Mutating a minibinder against ribonuclease VapC

A tyrosine on a helix of the target, ribonuclease VapC from Halobacteria, lay at the heart of the site, amid other aromatic residues and many charged ones. Structures were modelled and every verdict on binding was a prediction drawn from the modelled interface, not a measurement.

The target sequence: MKVLDANFLIDYLKGDEAVKEFYEANGDESEQWVVPVPAYAEVLVGEGNLPAGDVEGARADLAWTEKHAVDEHTAVLAGEIADEIGPEGPFLDGVDAIVAAVGRELDAPVVSTDGDLTHDETKKVVDTEDYRN

The starting binder, 90 residues long: SEEERKKRMKALRRKSSEATEEAIKNAKNVKNAPIFVQEYEGFFELNAIVQFKDGSMEELEAIVDDEDDEEEADEIIEKLKEEVEEVAKR

Folding the sequences together gives this model.
Amino acid sequence: MKVLDANFLIDYLKGDEAVKEFYEANGDESEQWVVPVPAYAEVLVGEGNLPAGDVEGARADLAWTEKHAVDEHTAVLAGEIADEIGPEGPFLDGVDAIVAAVGRELDAPVVSTDGDLTHDETKKVVDTEDYRN
Amino acid sequence: SEEERKKRMKALRRKSSEATEEAIKNAKNVKNAPIFVQEYEGFFELNAIVQFKDGSMEELEAIVDDEDDEEEADEIIEKLKEEVEEVAKR
């Protein structure tokens, strides 16, 4: 199981080769490709803000992923993760903290190239995998 | 123009994503089948990667040239869909 951030999805929609290579390298019988709903919303809102955007098209393009709804428990996990990172690490903000919380909730790595999610201090408390390394 | 190529890339991805989702709709052993669309000089490459529940994968490729009109591109996508359907029967 892999938990995908918004940047992974944006790079997928742009035809980024690194995303295809990561998908091919990480296929096994138990792999599920999970998107936290807030990250999915970030992608769809970004599309909706474009003058020539197509939100329904983006939904169709991303239908191969499973969406994970978040709840109060997820919000508590996000706050706990931010606290555990401590003063030497980055301030996880907004959707990044929720994506990390979903990773912990599902006991699955977060796939991201974000500097805060892949930060050494973040990696001490959340399993993260960079799709560009 | 670059703006028109971006619009065409989005249309190709949407049409091929819809086609592959339909192709695998009744497949019992297929987990997912994303479309990867890559832009090159003079053409687009469409790669449908069918991931099976056992973790194995099949990659199916189609090429849409800049010179292909909308009807020709639609026929290429329909062919890709038929190939995905055939692989999905495994």

The binder's first helix faced target Leu13 and Asp61, while its strands and a loop covered target Tyr12, Lys20, Tyr23 and Trp64. Each step mutated the current lead, initially this design, and was compared with it.

The first step, p.Tyr40Arg in the binder's first strand, brought a predicted gain. The tyrosine had made no steady contact, whereas arginine formed a salt bridge with target Glu17, probably helped by its reach and positive charge. This variant became the current lead.

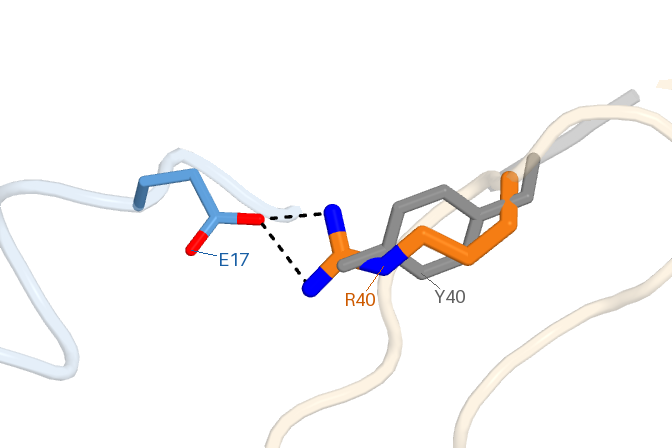
The p.Tyr40Arg mutation beside target Glu17, with the old side chain gray, the new one orange and target residues blue. Each close-up shows one of several predicted models, with close polar atoms joined by dashes; the text counts only contacts that most of the models share.

Nearby on that strand, p.Gln38Asp was predicted to be harmful. Glutamine had rested against target Gly15 and hydrogen-bonded to Glu17. Aspartate only grazed target Gly15 and Lys20, and was plausibly too short and too acidic to partner a glutamate.

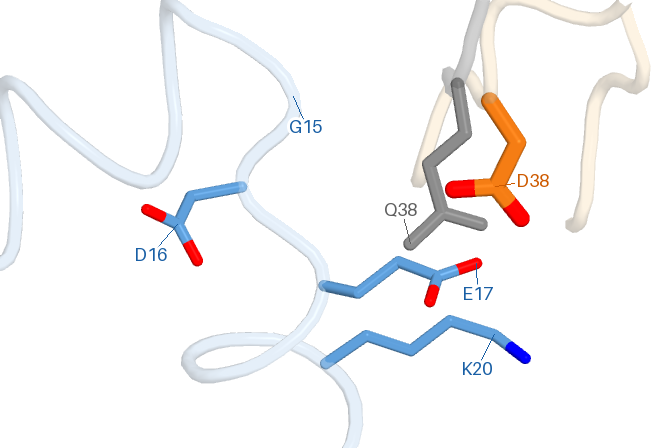
The p.Gln38Asp mutation with target Gly15, Asp16, Glu17 and Lys20.

Predicted affinity fell with p.Arg13Lys/p.Gln38Gly. In the first helix, arginine had hydrogen-bonded to the backbone of target Leu13 and formed a salt bridge with Asp61. Lysine still touched both but made neither bond, and glycine lost the glutamine's contacts. Either mutation could have been responsible.

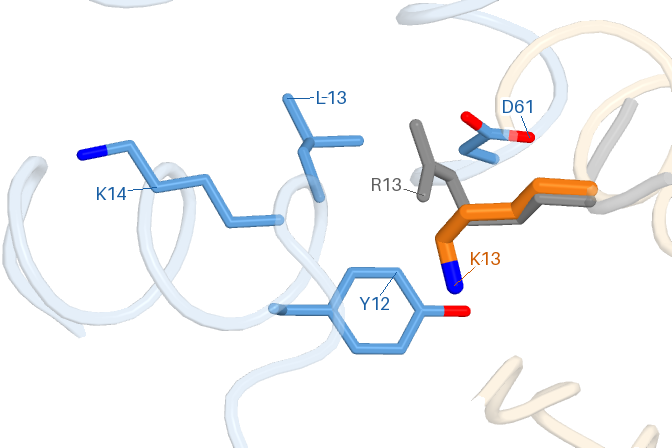
The p.Arg13Lys mutation with target Tyr12, Leu13, Lys14 and Asp61.

The pair p.Ser17Asn/p.Phe36Tyr produced a large predicted loss. The serine, in the first helix, had hydrogen-bonded to target Asp61, and the first-strand phenylalanine had nestled among target Tyr12, Val19, Lys20 and Tyr23. The variant could not be placed reliably, so its contacts were unknown. An added hydroxyl might have suited that largely nonpolar pocket poorly, but it was not tested alone.

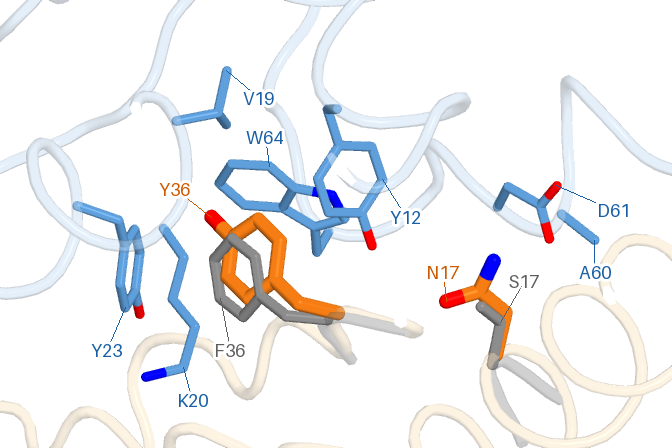
The p.Ser17Asn/p.Phe36Tyr variant laid onto the earlier design's pose, with target Tyr12, Val19, Lys20, Tyr23 and Asp61.

With p.Arg14Thr/p.Gln51Arg, predicted affinity rose. In the first helix, threonine gave up arginine's salt bridges to target Asp54 and Asp61, but hydrogen-bonded to Asp61 and stayed against Gly57. On the second strand, Arg51 kept glutamine's bond to the backbone of target Gly27 and added packing and hydrogen bonds with Tyr23. The credit could not be divided, and both mutations joined the current lead.

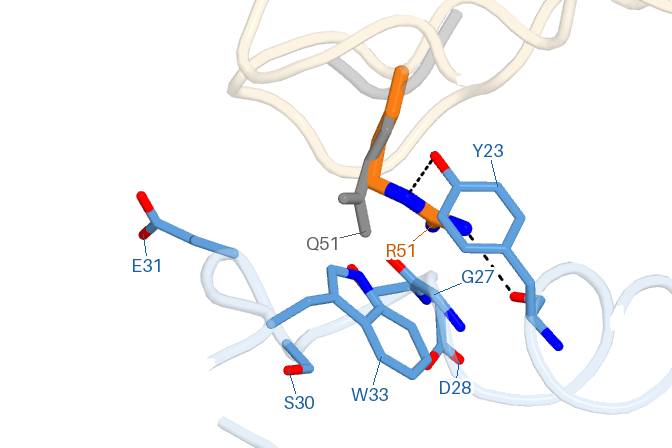
The p.Gln51Arg mutation with target Tyr23, Gly27, Asp28 and Trp33.

Shortening a second-strand side chain with p.Ile49Val was predicted to be harmless. Isoleucine had touched target Lys20, Tyr23 and Glu24, while valine reached only Tyr23, suggesting that the outer contacts mattered little. The current lead kept isoleucine.

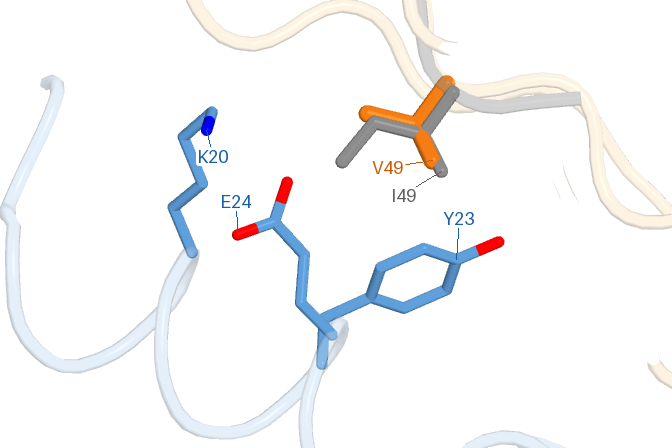
The p.Ile49Val mutation with target Lys20, Tyr23 and Glu24.

The loop mutation p.Lys31Arg left predicted affinity about the same and was set aside. Contact shifted from target Glu31 to Ser30, with neither basic side chain forming a salt bridge.

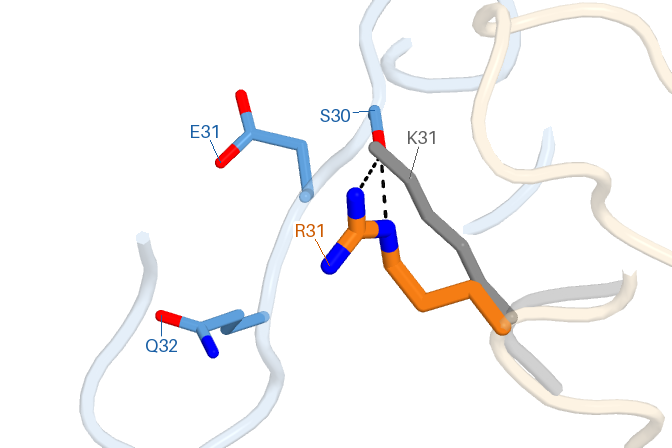
The p.Lys31Arg mutation with target Ser30, Glu31 and Gln32.

Next, p.Met9Phe/p.Ile35Ala gave neither a predicted gain nor a loss and was not kept. Phenylalanine in the first helix leaned on target Lys14 as methionine had. On the first strand, alanine preserved the hydrogen bond to target Tyr12, which came from the binder's backbone and needed no particular side chain.

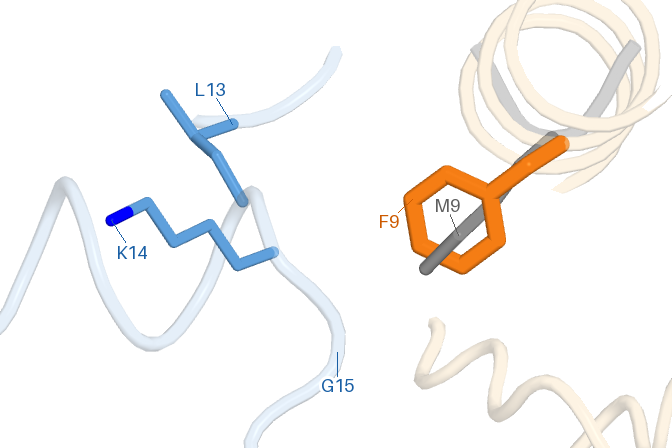
The p.Met9Phe mutation with target Leu13, Lys14 and Gly15.

On the second strand, p.Asn47Asp was predicted to be harmless. Aspartate retained asparagine's packing on target Lys20 and added a salt bridge, but binder Gln38 lost its contacts, perhaps offsetting any benefit. The current lead was unchanged.

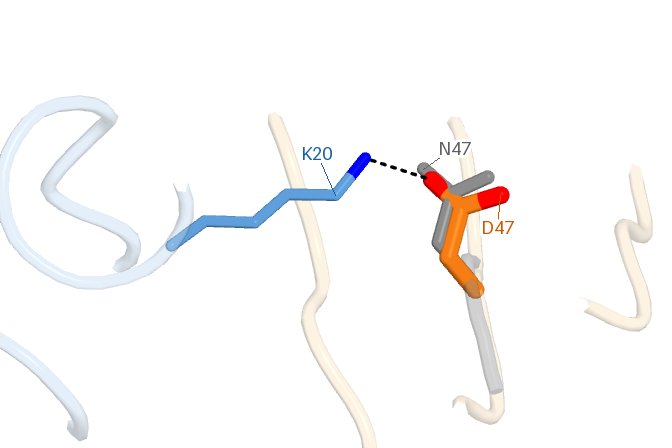
The p.Asn47Asp mutation beside target Lys20.

Predicted affinity was lower for p.Ser17Asn/p.Asn47Asp. Aspartate again paired with target Lys20. Ser17 only brushed target Ala60 and Asp61 in the current lead, whereas asparagine hydrogen-bonded to Tyr12 and Asp61. Since the aspartate alone had been neutral, Asn17 was the likelier cause despite its new bonds, possibly because its bulk displaced neighboring contacts.

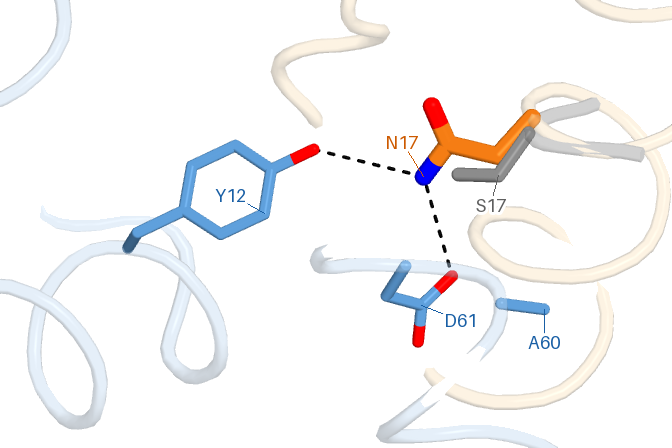
The p.Ser17Asn mutation with target Tyr12, Ala60 and Asp61.

A large predicted loss followed p.Pro34Ile/p.Arg40Ile. In the loop, isoleucine kept proline's contacts with target Tyr23 and Trp64 and added Tyr12, while Ile40 lost the salt bridge to target Glu17. That loss fitted the first step, although removing proline's backbone constraint may also have contributed.

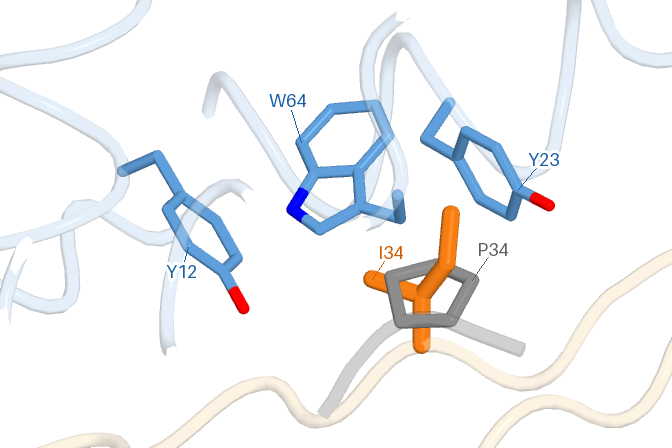
The p.Pro34Ile mutation with target Tyr12, Tyr23 and Trp64.

Reversing a third-strand charge with p.Glu59Lys barely moved predicted affinity. Glutamate had paired with target Lys20 while lying close to the like-charged Glu24, and lysine paired with Glu24 instead. It seemed an even trade and was not carried forward.

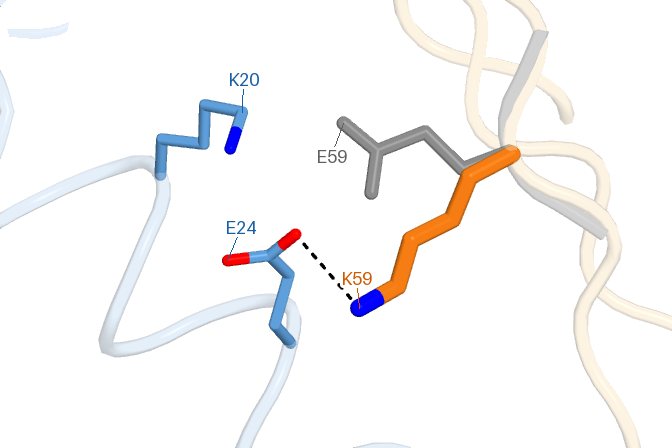
The p.Glu59Lys mutation with target Lys20 and Glu24.

Predicted affinity fell sharply with p.Ser17Val/p.Gln38Phe. Valine pressed on target Asp61, and phenylalanine lay across target Gly15, Glu17 and Lys20 without glutamine's hydrogen bond. Both put nonpolar bulk against charged groups, a plausible cost that could not be assigned to either alone.

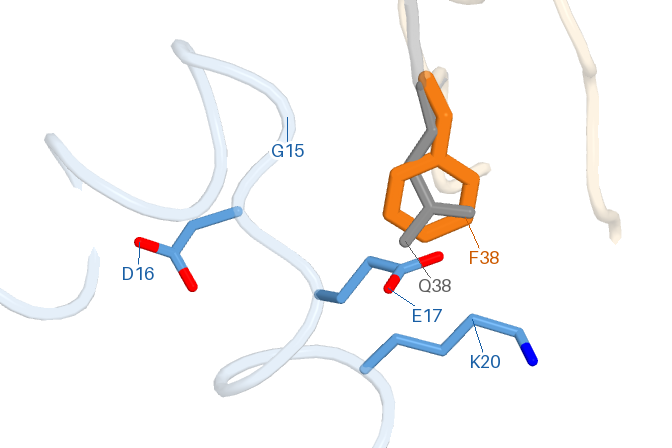
The p.Gln38Phe mutation with target Gly15, Asp16, Glu17 and Lys20.

The mutation p.Ile35Val was predicted to be harmless, and the current lead stood. As with alanine, the backbone hydrogen bond to target Tyr12 survived the smaller side chain.

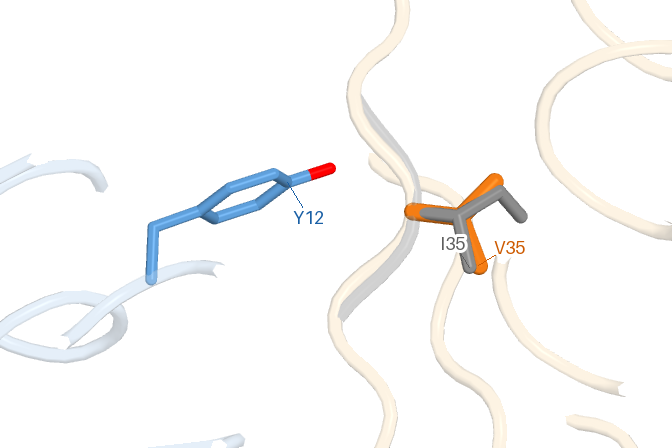
The p.Ile35Val mutation beside target Tyr12.

On its own, p.Ser17Met was predicted to be harmful. Methionine reached target Asp61 and Trp64, but binder Glu21 lost its contact with target Ala63, and binder Gln38 its bond to target Glu17. As with asparagine and valine, a larger residue here may have nudged the binder out of place.

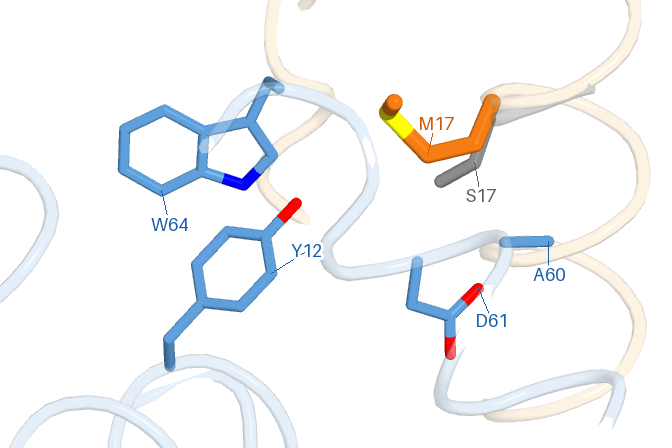
The p.Ser17Met mutation with target Tyr12, Ala60, Asp61 and Trp64.

Predicted affinity held steady with p.Asn32Thr/p.Arg51Met, which was not adopted. In the loop, threonine kept asparagine's hydrogen bond to target Tyr23 and also touched Trp64. Methionine lost arginine's hydrogen bonds but still lay against target Tyr23 and Gly27. Packing may have mattered more than charge there, unless the threonine compensated.

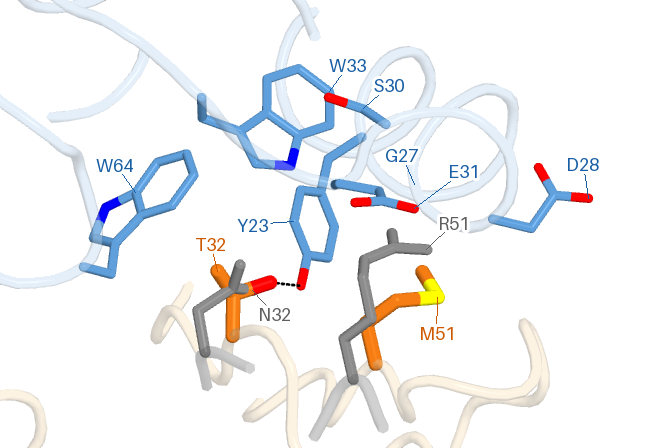
The p.Asn32Thr/p.Arg51Met mutations with target Tyr23, Gly27, Trp33 and Trp64.

The pair p.Pro34Ala/p.Ile35Ala gave a predicted loss. Ala34 still touched target Tyr23 and Trp64, and Ala35 kept the backbone bond to Tyr12, so their own contacts did not explain it. Ala35 had been tolerated in another pair, which suggested that the proline mattered, perhaps by stiffening the loop.

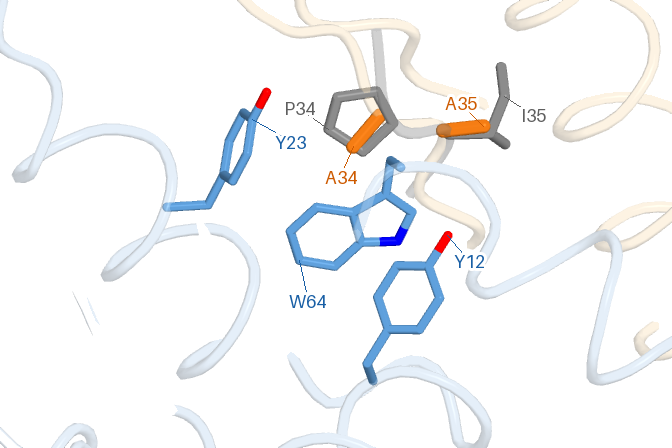
The p.Pro34Ala/p.Ile35Ala mutations with target Tyr12, Tyr23 and Trp64.

The best design overall carried p.Arg14Thr/p.Tyr40Arg/p.Gln51Arg. Its predicted affinity was far higher than that of the starting binder, and its interface was modelled with confidence.

The final sequence: SEEERKKRMKALRTKSSEATEEAIKNAKNVKNAPIFVQEREGFFELNAIVRFKDGSMEELEAIVDDEDDEEEADEIIEKLKEEVEEVAKR

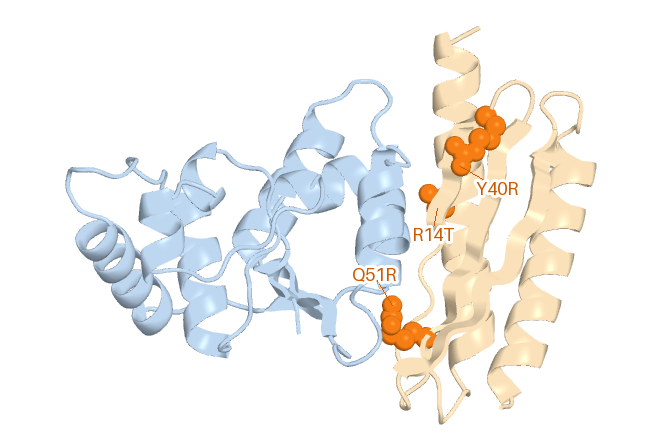
The whole final complex, with the target pale blue, the binder pale orange and side chains that differ from the start as orange spheres.

Taken together, the predictions favored a binder that covered the target's aromatic patch and met the surrounding acids with basic or polar groups. At the center, they favored keeping binder Phe36 among target Tyr12, Val19, Lys20 and Tyr23, and Pro34 against Tyr23 and Trp64, though neither was mutated alone. A long side chain at binder position 51, arginine or methionine, suited target Tyr23 and Gly27.

The clearest preference was for binder Arg40 opposite target Glu17, with Gln38 hydrogen-bonding alongside. Binder Arg13 and Thr14 engaged target Asp61, although their evidence came only from paired mutations. Binder positions 9, 31, 32, 35, 47, 49 and 59 tolerated the replacements tried. The changes to avoid were enlarging binder Ser17, putting an acid at position 38 and, less certainly, replacing Pro34 or Phe36 or placing nonpolar residues at 38 and 40. An extra contact or salt bridge did not by itself ensure higher predicted affinity.